# Mutating a minibinder against a DUF1579 protein

The target was a DUF1579 domain-containing protein from Sphingomonadaceae. Its site spanned strands and loops, mixing aromatic and aliphatic side chains with several arginines.

Target sequence: MTPSLALFVALQAAAPESAPPALAPELQPLAFLVGSCWRATFPGTAIVNTHCYSAMHGGRHVRNRHIVEGAPGPYSGETIFRWDPERAQIRYDYWGSDGGYSTGTVVATDDGLSFPEESYLGVRGQRLTMRAAMRDVGPEGYEGSSEMREGEGWREMWRMRFTRIGPAPAGD

Starting binder, 69 residues: NKDAEYVAYLYWYVTVGVFGGLSPEEEKDLLKILDELEESNKGDEELIKMIETAKAVIKVLLEQEEDND

The binder's first helix lay against target Phe42, Thr45 and Ile47, the following loop and second helix reached target Arg124, and the third helix covered target Leu128, Met148 and Met157. All structures and effects on binding described here came from computation, not experiment.

## p.Val57Trp

Binder Val57, in helix 3, rested on target Met148 and Met157. With tryptophan there, the design ranked far worse than the start. Trp57 kept both methionines and added target Leu128 and Met130, while binder Thr53 reached target Arg155. The added contacts did not explain the drop, though the indole may have been too bulky to sit comfortably.

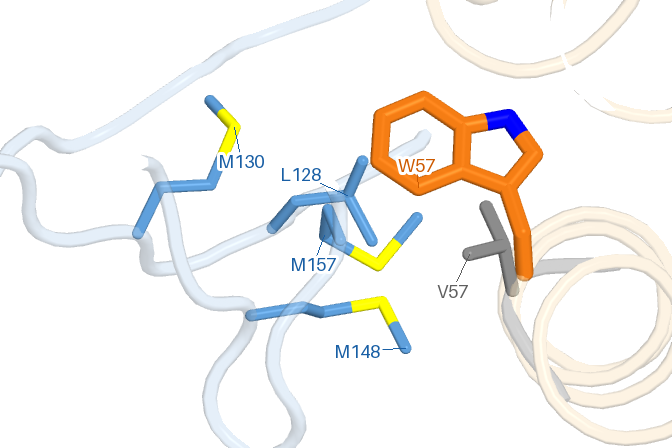
Binder p.Val57Trp, with the old side chain in gray, the new in orange, and target Leu128, Met130, Met148 and Met157 in blue. The close-ups each come from a single predicted structure, whose polar contacts are dashed; the description keeps to bonds found in a majority of the models.

## p.Glu5Asp, p.Tyr9Arg, p.Ser23Gln, p.Glu27Tyr

In helix 1, Glu5 had no stable partner, while Tyr9 lay on target Thr45, Ile47 and Ala71 and hydrogen-bonded to the Gly70 backbone. Binder loop residue Ser23 grazed target Arg124, which formed a salt bridge with Glu27 of helix 2.

Together the mutations ranked far worse. Of the new residues, only Arg9 met the target, at Pro72. Binder Leu22 lost target Arg124, and binder Val60 and Leu61 left target Leu128, although binder Lys49 gained a salt bridge to target Glu156. Losing the tyrosine's packing may have shifted the whole binder.

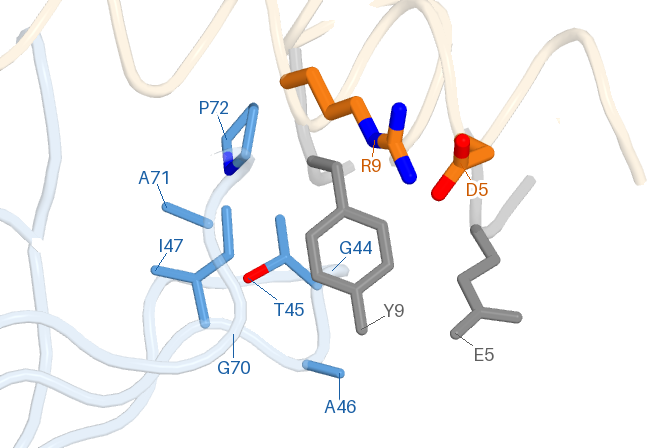
Binder p.Tyr9Arg and p.Glu5Asp with target Thr45, Ile47, Gly70, Ala71 and Pro72.

## p.Tyr9Gln, p.Leu22Ser, p.Glu52Gln, p.Glu65Leu

Besides Tyr9, this design replaced loop residue Leu22, whose backbone bonded to target Arg124, and two helix 3 residues. Glu52 skimmed target Arg155, and Glu65 paired with target Arg124 and hydrogen-bonded to Gln126.

It ranked worse than the start. Gln9 only brushed target Thr45 and Ile47, and Leu65 traded polar bonds for packing, while Ser22 and Gln52 behaved like their predecessors. Positions 9 and 65 were thus the likelier causes.

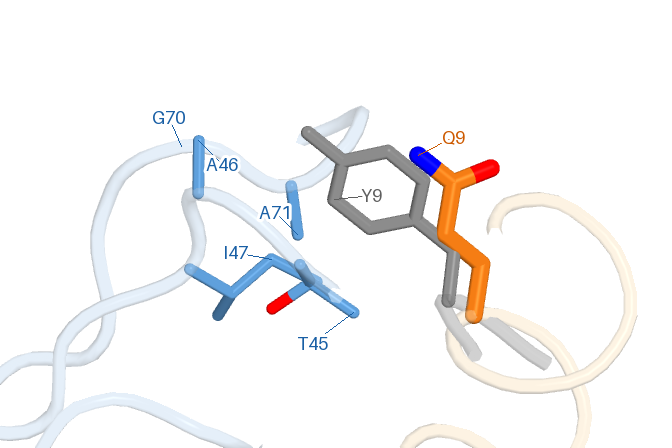
Binder p.Tyr9Gln beside target Thr45, Ile47, Gly70 and Ala71.

## p.Glu27Ser

Binder Glu27, the helix 2 partner of target Arg124, was changed alone. The ranking stayed about level, and the mutation was not kept. Ser27 made no lasting contact, suggesting that the salt bridge was worth little, as is common for charge pairs exposed to water.

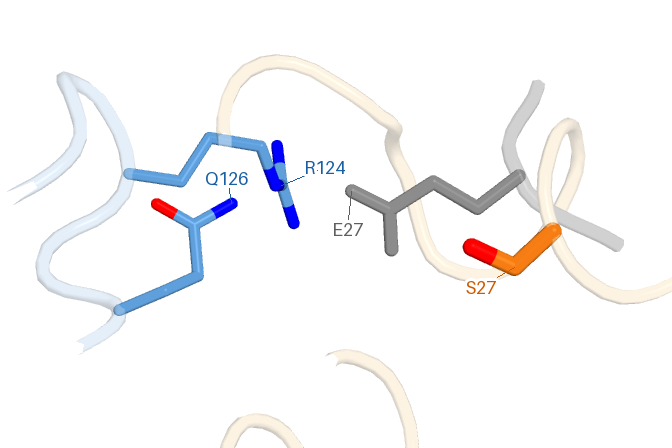
Binder p.Glu27Ser with target Arg124 and Gln126.

## p.Glu52Ser

Binder Glu52 had only a glancing contact with target Arg155. Serine ranked about the same, leaving the start in place. It touched the arginine just as lightly, so the negative charge probably contributed little.

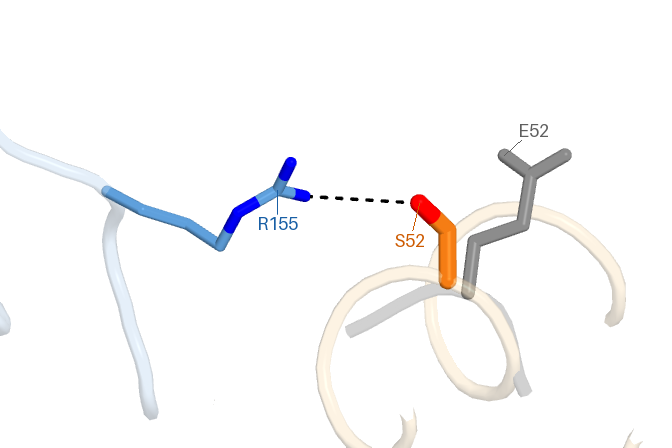
Binder p.Glu52Ser near target Arg155.

## p.Glu5Arg, p.Val16Ala, p.Thr53Glu, p.Glu65Lys

Binder Glu5 had no regular contact, loop residue Val16 leaned on target Phe42 and Trp158, Thr53 of helix 3 met target Met157, and binder Glu65 engaged target Arg124 and Gln126.

The result ranked far worse. The binder could not be placed reliably, so no new contacts could be read. A lysine near target Arg124 or a carboxylate against Met157 might have been unfavorable, but neither was tested alone.

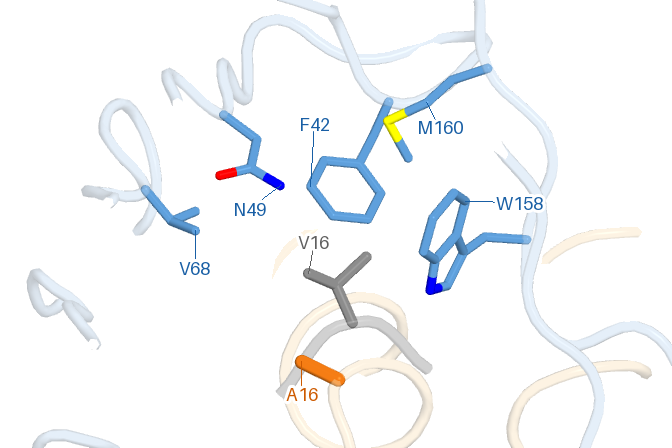
Binder p.Val16Ala with target Phe42, Asn49, Val68, Trp158 and Met160.

## p.Tyr9Leu

Binder Tyr9, which covered target Thr45, Ile47 and Ala71 and bonded to Gly70, became leucine. This design ranked about even with the start and was not carried forward. Leu9 retained target Thr45 and Ile47, unlike the earlier arginine and more fully than glutamine. Nonpolar packing there apparently sufficed without the ring or its hydrogen bond.

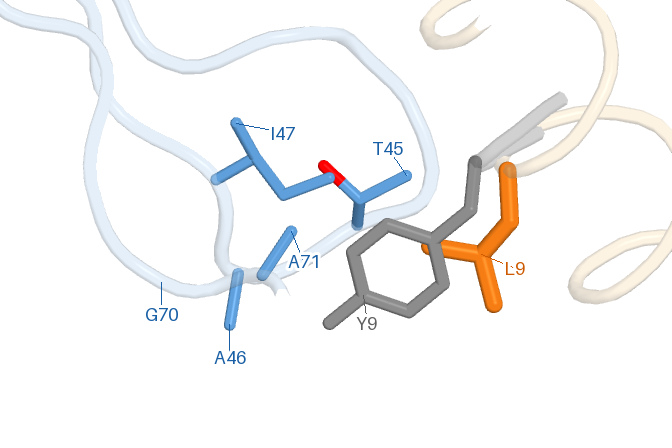
Binder p.Tyr9Leu beside target Thr45, Ile47, Gly70 and Ala71.

## p.Leu22Phe, p.Glu27Lys, p.Leu61Gly, p.Gln64Glu

Binder Leu22 and Glu27 both engaged target Arg124. In helix 3, Leu61 lay across target Gln126 and Leu128, and Gln64 against target Arg127.

The combination ranked far worse. Phe22 and Glu64 preserved the old contacts, but Lys27 and Gly61 hardly reached the target, and both salt bridges to target Arg124 disappeared, including that of unchanged binder Glu65. Charge reversal and a helix-loosening glycine may have acted together.

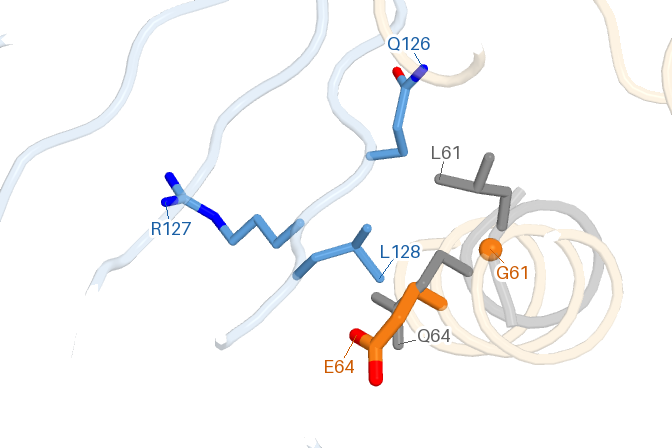
Binder p.Gln64Glu and p.Leu61Gly with target Gln126, Arg127 and Leu128.

## p.Trp12Asp, p.Thr15Asn, p.Phe19Leu, p.Leu61Pro

In helix 1, Trp12 sat on target Phe42, and Thr15 brushed target Met157 and Trp158. Binder loop residue Phe19 grazed target Gln126, while binder Leu61 covered that residue and Leu128.

This design also ranked far worse, and no dependable binding arrangement emerged. Proline may have disrupted helix 3, and aspartate would have put a charge against a nonpolar ring.

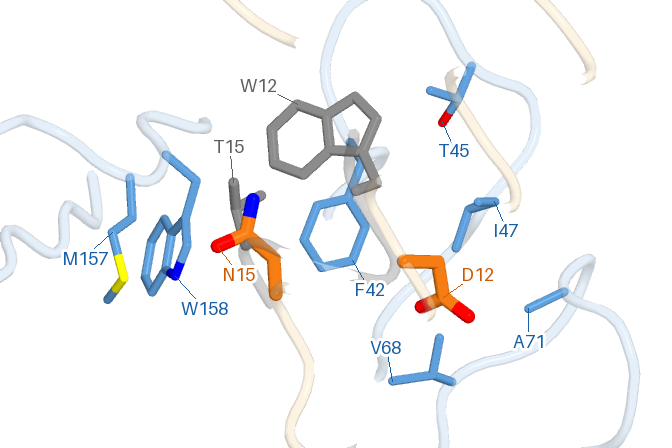
Binder p.Trp12Asp and p.Thr15Asn with target Phe42, Ile47, Met157 and Trp158.

## p.Val18Gly

Val18, in the binder loop, made marginal contact with target Asp98. Glycine ranked better, and this became the best design so far. Gly18 had no persistent partner, and binder Tyr9 lost target Ala71, so these contacts did not explain the gain. Glycine's wider range of backbone angles may have let the loop settle more favorably.

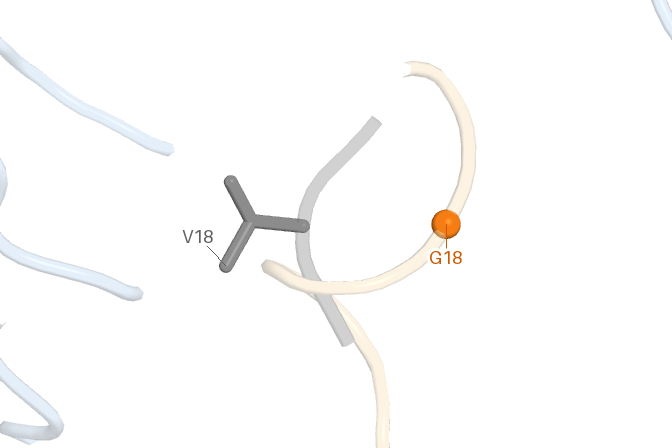
Binder p.Val18Gly, with the old binder laid onto the new pose and no target residue close enough to draw.

## p.Tyr11Trp, p.Val16Met, p.Gly21Trp, p.Ala56Glu

In the Gly18 design, Tyr11 of helix 1 hydrogen-bonded to the target Met157 backbone. In the loop, Val16 met target Phe42 and Gly21 skimmed target Asp98 and Arg124. Ala56 of helix 3 lay against target Arg155.

These mutations ranked far worse than the best design so far. Trp11 kept the bond and added target Phe42, Pro43 and Trp158, Met16 stayed on target Phe42, and Trp21 reached target Asp98. However, Glu56 approached target Glu150, and binder Thr53 and Val57 left target Met157. Repulsion and lost helix 3 packing plausibly outweighed the additions.

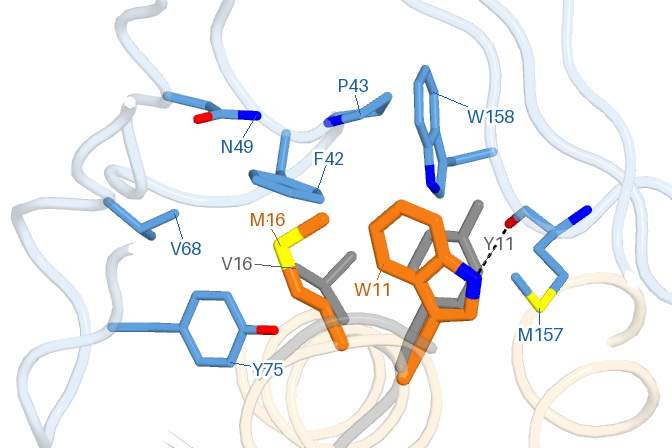
Binder p.Tyr11Trp and p.Val16Met with target Phe42, Pro43, Met157 and Trp158.

## p.Tyr11Met, p.Phe19Lys, p.Leu22Ala, p.Met50Ile

Binder Tyr11 bonded to the target Met157 backbone, and binder Phe19 now rested on target Tyr120 and Leu128. Binder Leu22 lightly touched target Arg124 and Gln126, as Met50 of helix 3 did target Pro43.

The ranking was far worse. Met11 reached target Trp158 but lost the hydrogen bond, and Lys19 took over the phenylalanine's partners. Ala22 bonded through its backbone to target Arg124, and Ile50 remained peripheral. Binder Ala8, Trp12 and Val57 each lost packing. The missing bond and a charge on a nonpolar patch were plausible causes.

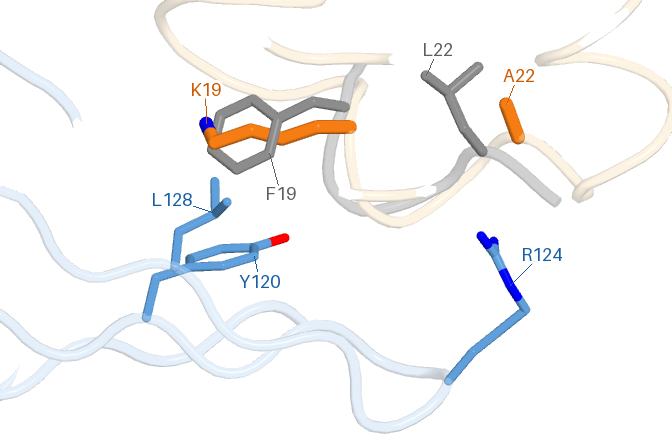
Binder p.Phe19Lys and p.Leu22Ala with target Tyr120, Arg124 and Leu128.

## p.Phe19Leu, p.Gly21Gln, p.Val57Phe, p.Leu61Asn

In the binder loop, Phe19 covered target Tyr120 and Leu128, and Gly21 grazed target Asp98 and Arg124. In helix 3, Val57 met target Met148 and Met157, and Leu61 met target Gln126 and Leu128.

The design ranked roughly level with the best so far and was set aside. Leu19 kept its partners, Gln21 hydrogen-bonded to target Asp98 and Arg124, and Phe57 added target Leu128 as Asn61 withdrew. Gains and losses may have cancelled. Position 57 thus accepted a ring smaller than tryptophan's, at least alongside these mutations.

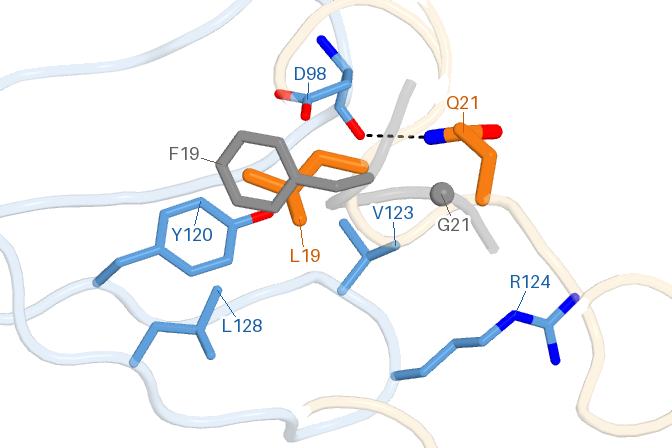
Binder p.Phe19Leu and p.Gly21Gln with target Asp98, Tyr120, Arg124 and Leu128.

## p.Ser23Thr

Binder Ser23 sat at the fringe of target Arg124. Threonine left the ranking essentially unchanged, so the Gly18 design stood. The contact remained faint, and the extra methyl group seemed to offer little by itself.

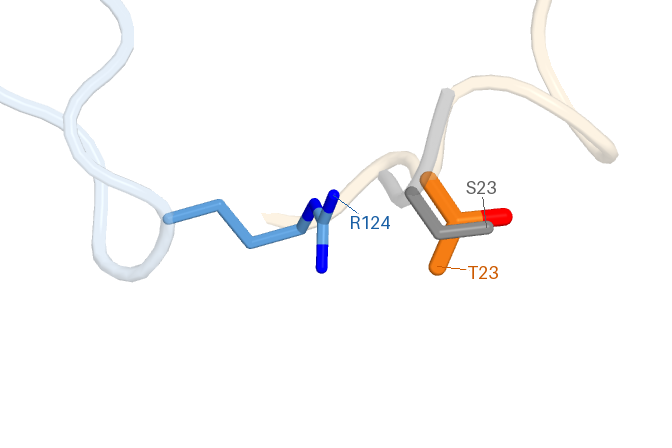
Binder p.Ser23Thr near target Arg124.

## p.Trp12Pro, p.Val16Leu, p.Gly17Ala, p.Phe19Ile

Binder Trp12 now nestled among target Phe42, Ile47, Val68 and Ala71. In the binder loop, Val16 touched target Phe42, Gly17 brushed target Tyr75, and Phe19 lay on target Tyr120 and Leu128.

The mutations ranked about the same and were not kept. Pro12 retained only target Phe42, Leu16 and Ile19 preserved their contacts, and Ala17 settled against target Tyr75. New packing by binder Tyr11 on target Met157 and binder Thr53 on target Arg155 may have helped offset the lost tryptophan.

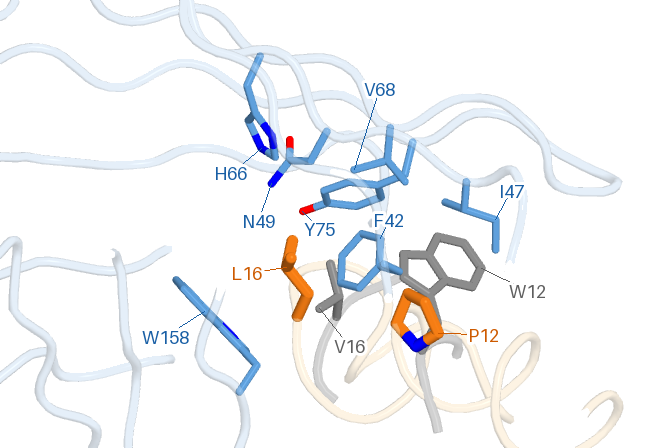
Binder p.Trp12Pro and p.Val16Leu with target Phe42, Ile47, Val68 and Tyr75.

## p.Ala8Gly, p.Val16Asp, p.Phe19Ile, p.Ser23Thr

Ala8 of helix 1 abutted target Gly44. In the binder loop, Val16 met target Phe42, Phe19 covered target Tyr120 and Leu128, and Ser23 skimmed target Arg124.

This combination ranked better and became the best design so far. Gly8 and Ile19 made only light contacts, Asp16 stayed against target Phe42, and Thr23 packed against target Arg124. Binder Trp12 gained target Tyr75, and the backbones of binder Gly20 and Leu22 gained hydrogen bonds to target Tyr120 and Gln126, respectively. The loop probably found a better fit, though no single mutation could be credited.

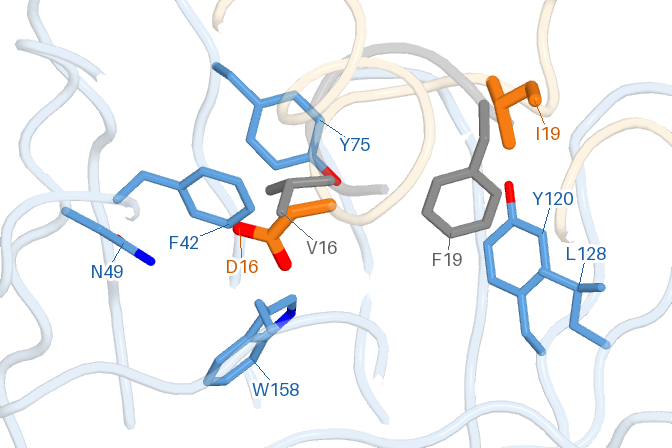
Binder p.Val16Asp and p.Phe19Ile with target Phe42, Tyr75, Tyr120 and Leu128.

## p.Val60Lys

Val60, in helix 3, rested on target Leu128 and Met148. Lysine ranked worse than the best design so far and was dropped. It touched the same residues, likely paying a cost for bringing charge to a nonpolar surface. Binder Thr15 also lost target Met157, and the loop's hydrogen bonds rearranged. A salt bridge from binder Glu27 to target Arg124 returned without rescuing the design.

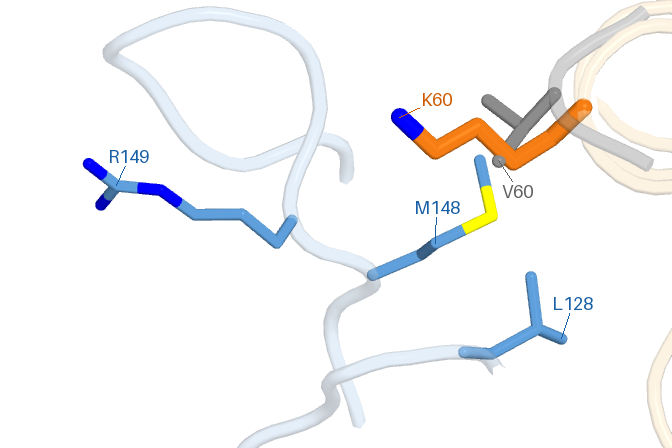
Binder p.Val60Lys with target Leu128, Met148 and Arg149.

## The final design and what the target favored

The best design overall carried p.Ala8Gly, p.Val16Asp, p.Val18Gly, p.Phe19Ile and p.Ser23Thr. It ranked better than the start, and its interface was predicted with confidence.

Final sequence: NKDAEYVGYLYWYVTDGGIGGLTPEEEKDLLKILDELEESNKGDEELIKMIETAKAVIKVLLEQEEDND

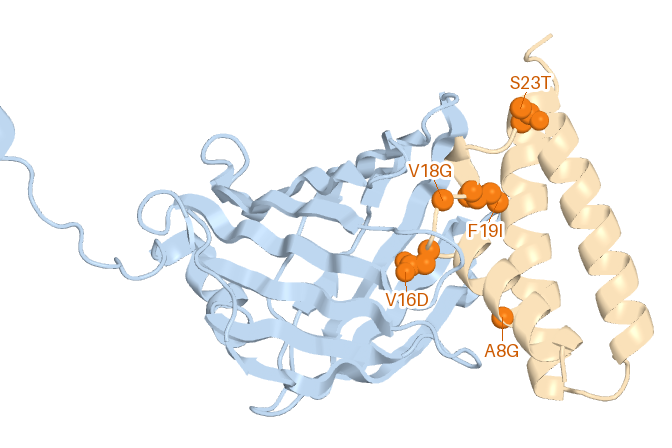
The final complex, with the target pale blue, the binder pale orange and side chains that differ from the start as orange spheres.

The predictions favored two packed helices joined by a loop that offered its backbone to the target. On helix 1, Trp12 lay among target Phe42, Ile47, Val68, Ala71 and Tyr75, although one combination tolerated its loss. Binder Tyr11 supplied a hydrogen bond to the target Met157 backbone, and position 9 accepted tyrosine or leucine. On helix 3, uncharged side chains of modest size at 53, 56, 57, 60 and 61 suited the surface around target Leu128, Met148, Arg155 and Met157, while binder Gln64 bonded to the target Arg127 backbone.

Both improvements involved the binder loop. The predictions favored glycine at 18 and a nonpolar residue at 19, with the backbone of 20 to 22 bonding to target Tyr120, Arg124 and Gln126. Position 16 accommodated valine, leucine or aspartate, and the charges at 27 and 52 were individually dispensable.

The clearest things to avoid in these models were tryptophan at 57 and lysine at 60. Combined mutations also cast doubt on arginine or glutamine at 9, lysine at 19, glutamate at 56 near target Glu150, and glycine or proline at 61. Extra contacts alone did not reliably improve predicted binding.